# Mutating a minibinder against a phage protein

The starting minibinder, 87 residues long, covered a largely helical surface of its target, a phage protein, where aromatic and aliphatic side chains lay among polar ones.

Target sequence: MAKLYTRFEVKGKEYELKYGLEAIELIDENGGPFEFVQKAMQGKIGDFVSVIYYALIHTEQGITRKDVEEEIKRQLASEELSFDDVLKFNKAVVLNSFFFQKTVNKLLASMTEEQKKSFESLYE

Starting binder: SEEEIKKLQEKGSREIADEAAEKAGMSEEEKEKLFERLFAGSIYYSRKIGLDSKREVKQLIAIFRQLALNAVRKGKLKELAIVLRPQ

All structures and binding outcomes here were computed, not measured.

## Step 1: Q to T at position 59, R to L at position 65

In binder helix 3, Q59 touched target F100 and hydrogen-bonded to T103, while R65 had no steady partner. The double mutant was more likely to bind, by the model, and became the baseline.

T59 packed against target F100 and T103, and L65 reached F34, V37 and Q38. Binder I16 and I61 also met target F34, and binder E19 bonded to target Q38. Leucine probably suited this largely nonpolar patch better than arginine.

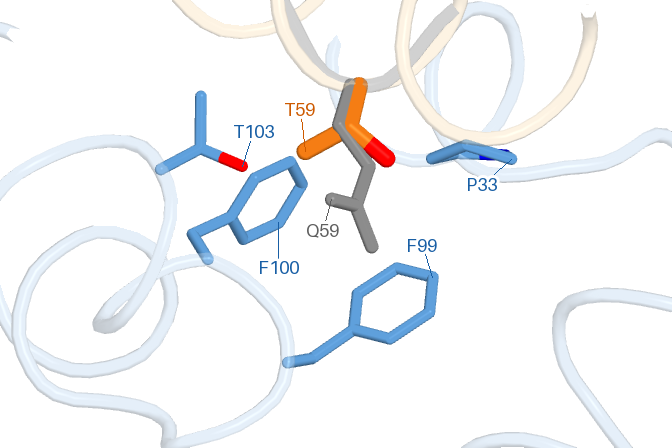
Q to T at position 59 near target F100 and T103, old binder overlaid on the new pose (old side chain gray, new orange, target blue). The close-ups each come from a single predicted structure, whose polar contacts are dashed; the description keeps to bonds found in a majority of the models.

## Step 2: Y to K at position 45, R to M at position 73

Y45, in binder helix 2, rested on target L107 and M111; R73 made no lasting contact. These mutations were predicted to be strongly deleterious and were dropped. The binder could not be placed reliably, perhaps because a charge had replaced a ring on a hydrophobic surface.

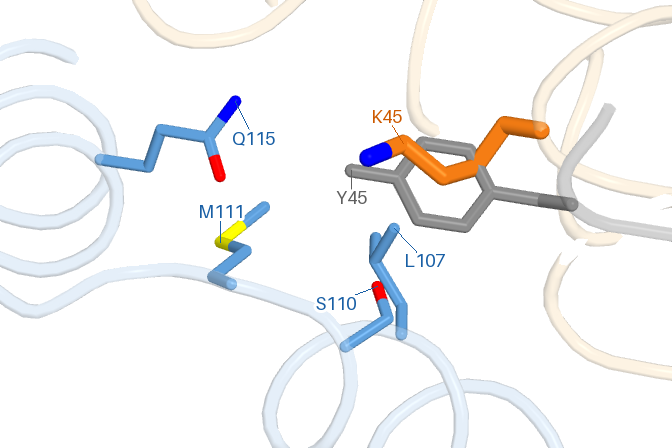
Y to K at position 45, with target L107 and M111.

## Step 3: N to Y at position 70, R to N at position 73

Binder N70 bonded to the backbone of target L122, and R73 was free. The prediction was neutral, so the baseline stayed. Y70 met target M41, K91 and Y123 and bonded to the K91 backbone, possibly an even trade.

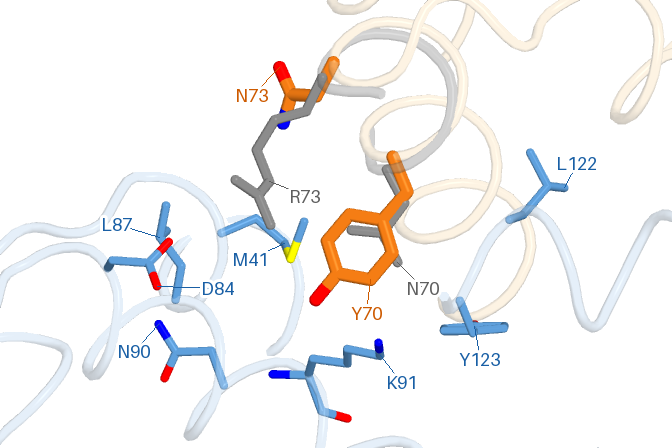
N to Y at position 70 and R to N at position 73, with target M41, K91 and Y123.

## Step 4: L to I at position 69, L to Q at position 80

Binder L69 touched target M41, and L80, in binder helix 4, touched target L122. Expected to hurt badly, the pair was discarded. No dependable pose emerged; a polar glutamine may have disrupted the hydrophobic packing.

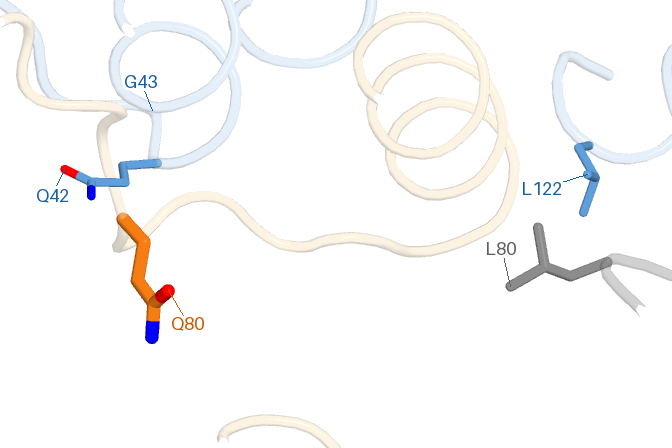
L to Q at position 80 near target L122, overlaid on the earlier pose.

## Step 5: K to N at position 74, I to M at position 82

Binder K74 bonded to the backbone of target E124, while binder I82 lay against target E114, Q115 and S118. Predicted binding hardly moved, and neither mutation was kept. M82 reproduced the isoleucine's contacts and N74 had none, suggesting that the lysine's bond was dispensable.

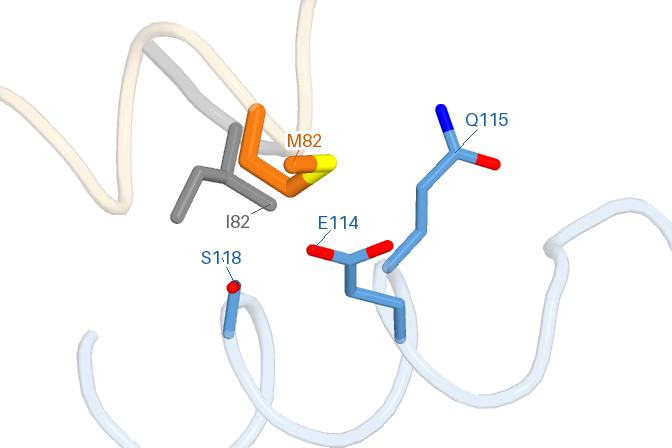
I to M at position 82, with target E114, Q115 and S118.

## Step 6: I to M at position 16, K to F at position 74

I16, in binder helix 1, leaned on target F34, and binder K74 held the target's E124 backbone. The model rated this variant far less likely to bind, and it was dropped. M16 only grazed target Q38, F74 found no partner, and binder E19 lost its bond. Since position 74 had tolerated asparagine, a loosened helix 1 seemed the likelier cause.

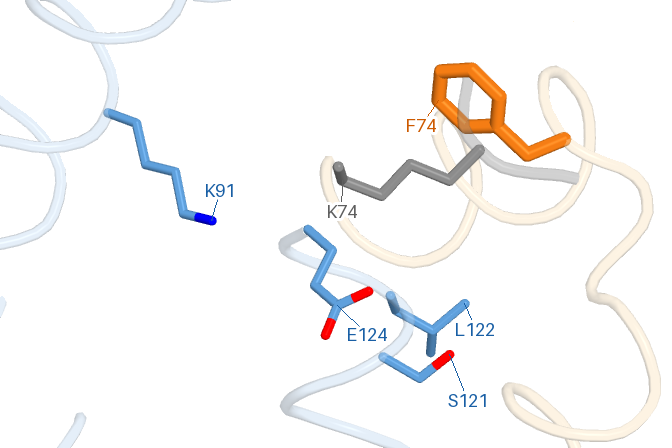
K to F at position 74, with target S121 and E124.

## Step 7: E to R at position 15, K to Q at position 58

Binder E15 and K58 touched target F34 and P33, respectively. The mutations were expected to help greatly and entered the baseline.

Both contacts survived, and R15 added a salt bridge to target E35. Elsewhere, binder E56 paired with target K106, and binder K48 bonded to the target's S110 backbone. Reversing the charge near E35 plausibly turned repulsion into attraction, although Q58 may have contributed.

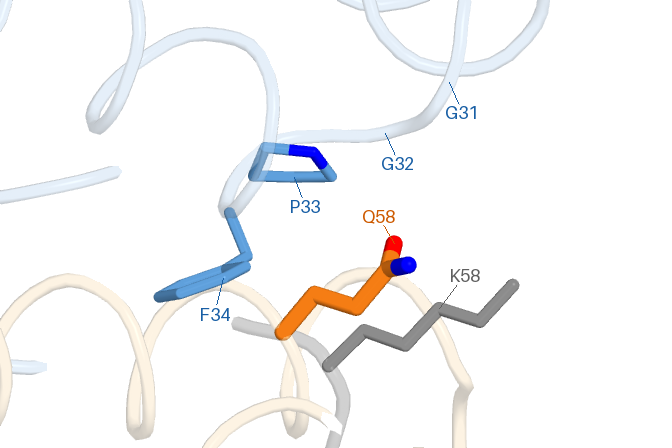
K to Q at position 58, with target P33 and F34.

## Step 8: L to Q at position 51, L to E at position 67

L51, in a binder loop, brushed target T103 and K106; binder L67 sat among target F119, L122 and Y123. A strongly deleterious prediction ruled the pair out. The pose was uncertain, but burying a carboxylate in that hydrophobic cluster would probably be costly.

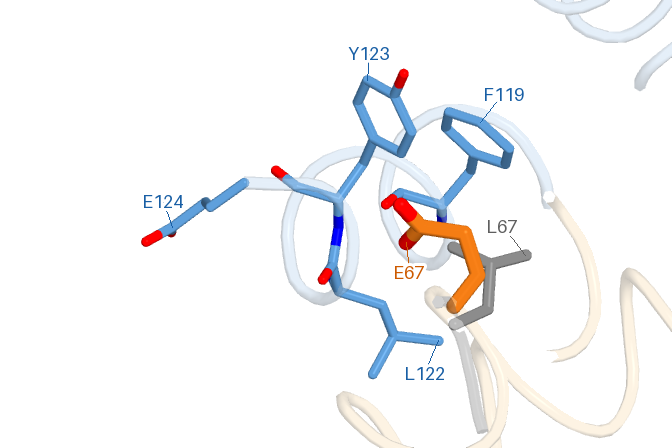
L to E at position 67 near target F119, L122 and Y123, overlaid on the earlier pose.

## Step 9: E to Q at position 56, K to T at position 74

Binder E56 formed a salt bridge with target K106, and binder K74 now bonded to the target's S121 backbone. This step was expected to hurt and was not retained. Neither new residue held a contact. Given the earlier tolerance at position 74, the lost charge pair may have mattered more.

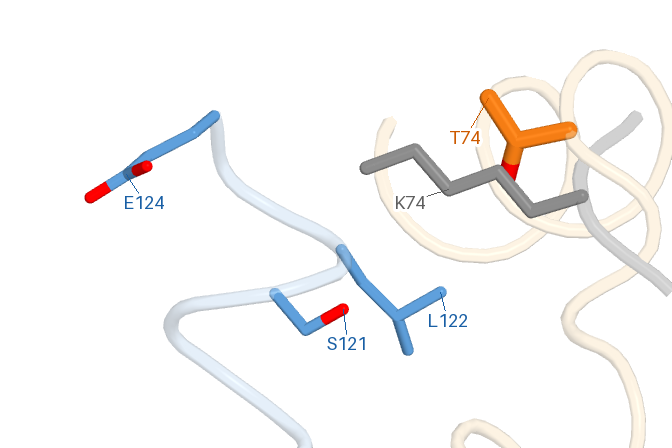
K to T at position 74, with target S121 and E124.

## Step 10: A to P at position 62, Q to E at position 66

Binder A62 faced target F34 and V37, and binder Q66 faced target L95 and Y123. Modelled binding became far less likely, so the baseline stood. P62 shifted to target V37 and F100, and E66 to K91 and L95. Proline, lacking a backbone hydrogen-bond donor, may have distorted binder helix 3.

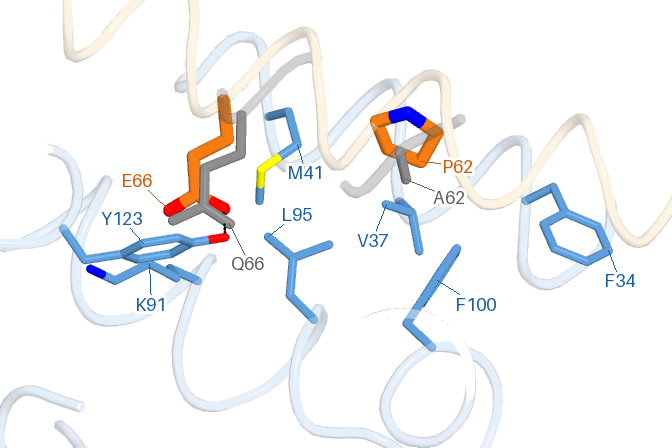
A to P at position 62 and Q to E at position 66, with target V37, L95 and F100.

## Step 11: G to I at position 12, R to H at position 15

Binder G12 skimmed target F34, while binder R15 engaged both F34 and E35. The pair was predicted to be highly deleterious and was set aside. I12 packed against target F34, but H15 only brushed Q38. Shorter and mostly uncharged, histidine probably could not replace the salt bridge.

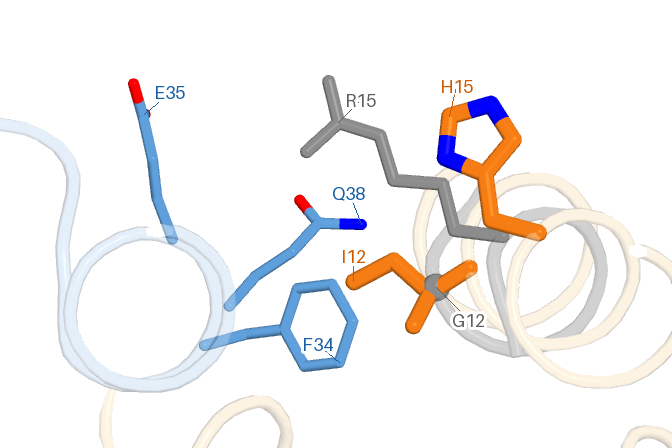
G to I at position 12 and R to H at position 15, with target F34, E35 and Q38.

## Step 12: Q to F at position 58, K to I at position 76

Binder Q58 and K76 touched target P33 and L122, respectively. The model expected these mutations to hurt severely, and both were dropped. Those contacts persisted and I76 added target S121, though the binder lost its bridge to target K106. The contacts did not explain so large a drop.

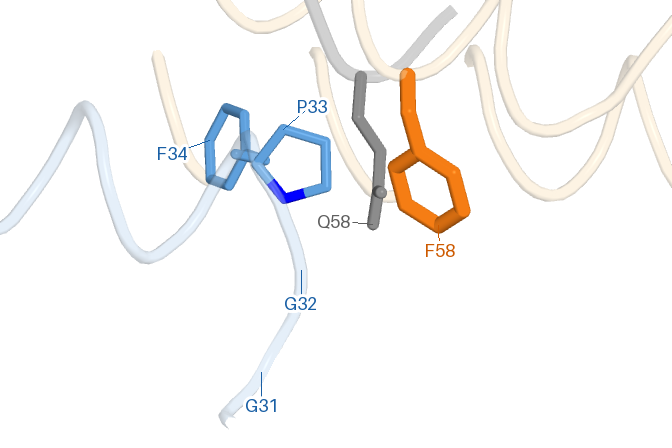
Q to F at position 58, with target P33 and F34.

## Step 13: Q to A at position 66, Q to R at position 87

Binder Q66 met target L95 and Y123; the binder's terminal Q87 met target T112 and Q115. Less likely to bind by the model, this variant was left behind. A66 kept only target L95, and R87 only T112. Alanine was probably too short to reach Y123.

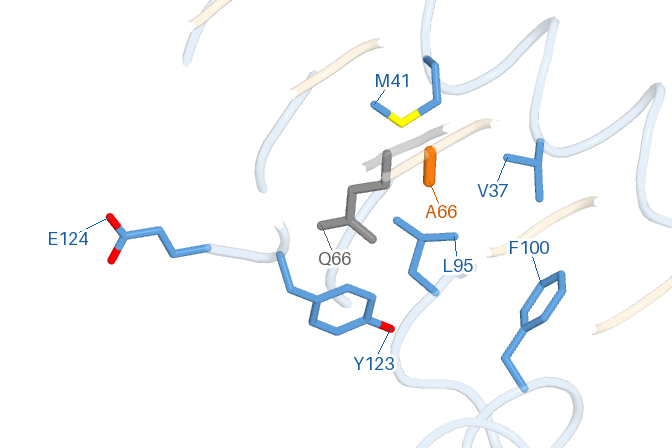
Q to A at position 66, with target L95 and Y123.

## Step 14: V to A at position 83, Q to K at position 87

Binder V83 lay on target S118 and F119, and binder Q87 on target T112 and Q115. Little change was predicted, and the baseline remained. A83 retained target F119, while K87 gained a salt bridge to E114, perhaps offsetting the lost packing.

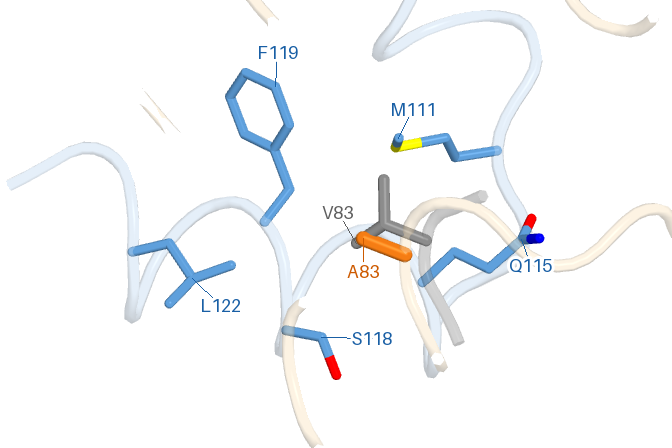
V to A at position 83, with target S118 and F119.

## Step 15: A to N at position 62, L to V at position 65

Binder A62 and L65 together covered target F34, V37 and Q38. Replacing them was predicted to be very deleterious, so both stayed. N62 scarcely reached target V37 and F100, V65 lost contact, and binder helix 1 lost interactions too. A larger polar residue beside a shortened hydrophobic one apparently fitted this patch poorly.

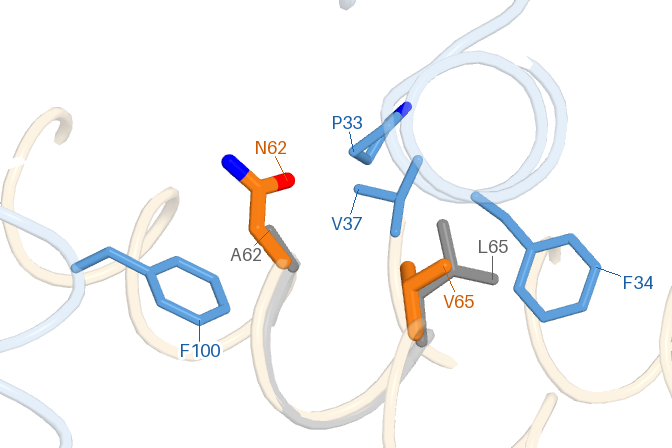
A to N at position 62 and L to V at position 65 near target F34 and V37, old binder overlaid on the new pose.

## Step 16: T to I at position 59, L to M at position 60

Binder T59 touched target F99, F100 and T103, and binder L60 touched target L107. The step was computed to be neutral and was not adopted. I59 exchanged target F99 for P33, and M60 stayed on L107, suggesting comparable packing.

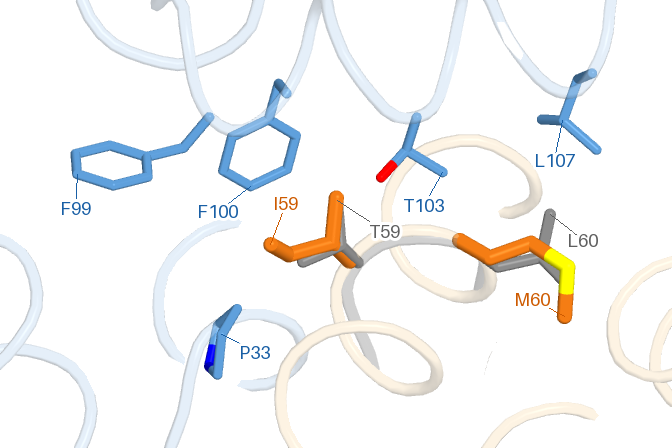
T to I at position 59 and L to M at position 60, with target F100, T103 and L107.

## Step 17: Q to Y at position 66, L to V at position 67

Binder Q66 contacted target L95 and Y123, and binder L67 contacted target F119, L122 and Y123. The pair was predicted to be beneficial and became the baseline.

Y66 kept both partners, added target M41 and K91, and hydrogen-bonded to the E124 backbone. V67 preserved all the leucine's partners. The tyrosine's broad ring and hydroxyl offered a likely explanation, though neither mutation was tested alone.

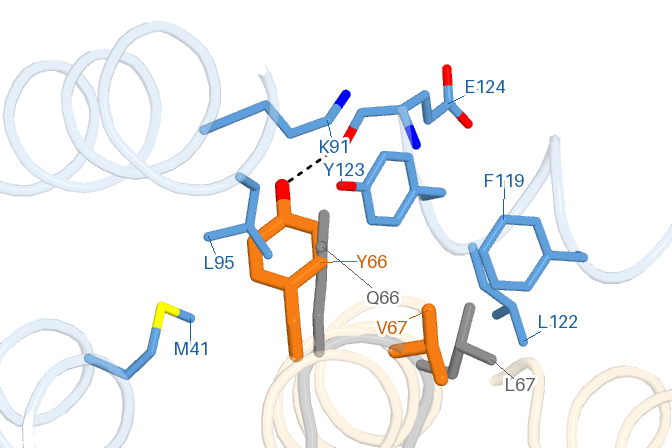
Q to Y at position 66 and L to V at position 67, with target M41, K91, F119 and Y123.

## Step 18: R to E at position 15, T to A at position 59

Binder R15 engaged target F34, E35 and Q38, and binder T59 sat on target F100 and T103. The mutations were expected to hurt and were discarded. E15 retained only target F34, and A59 only F100. This fitted a preference for positive charge near E35, although lost packing could also have counted.

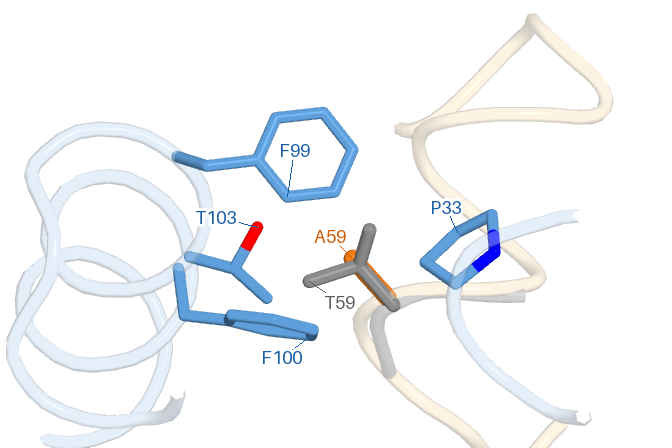
T to A at position 59, with target F100 and T103.

## Step 19: L to V at position 80, Q to Y at position 87

Binder L80 rested on target L122, and binder Q87 on target T112 and Q115. By the model, binding was about as likely as before, and the baseline held. V80 only grazed target L122, and Y87 kept T112. New hydrogen bonds from binder N70 and E79 may have compensated.

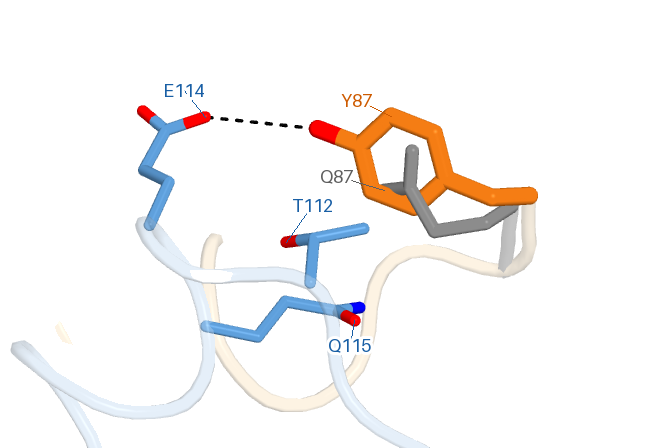
Q to Y at position 87, with target T112 and Q115.

## The final design and the target's preferences

The best design combined steps 1, 7 and 17 and was predicted to be far more likely to bind than the start.

Final binder: SEEEIKKLQEKGSRRIADEAAEKAGMSEEEKEKLFERLFAGSIYYSRKIGLDSKREVQTLIAIFLYVALNAVRKGKLKELAIVLRPQ

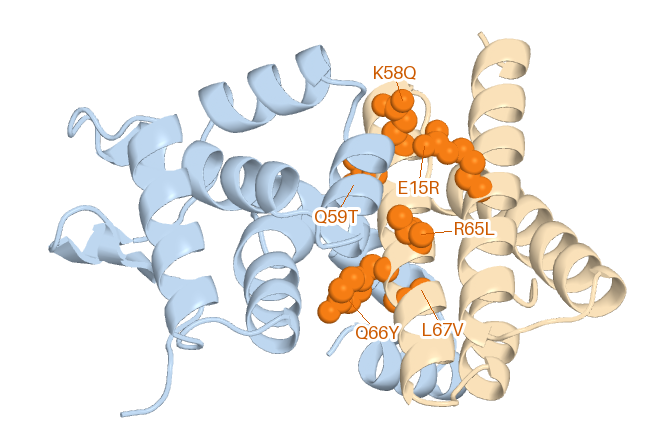
The final complex, with the target pale blue, the binder pale orange and the mutated side chains as orange spheres.

The predictions favored a mostly hydrophobic face on binder helix 3: small A62 and longer L65 against target F34 and V37, I63 and valine or leucine at 67 against target F119 and Y123, and Y66 reaching target M41 and K91. Threonine or isoleucine served at 59. Around this core, they favored binder I16 on target F34, binder Y45 on target L107 and M111, and complementary charges, with binder R15 and E56 opposite target E35 and K106.

Binder positions 74, 82 and 87 tolerated some substitutions. Judging from paired mutations, the changes to avoid were charged or polar residues at 45, 67 and 80, proline or asparagine at 62, shorter side chains at 65 and 66, and loss of either charge at 15 or 56.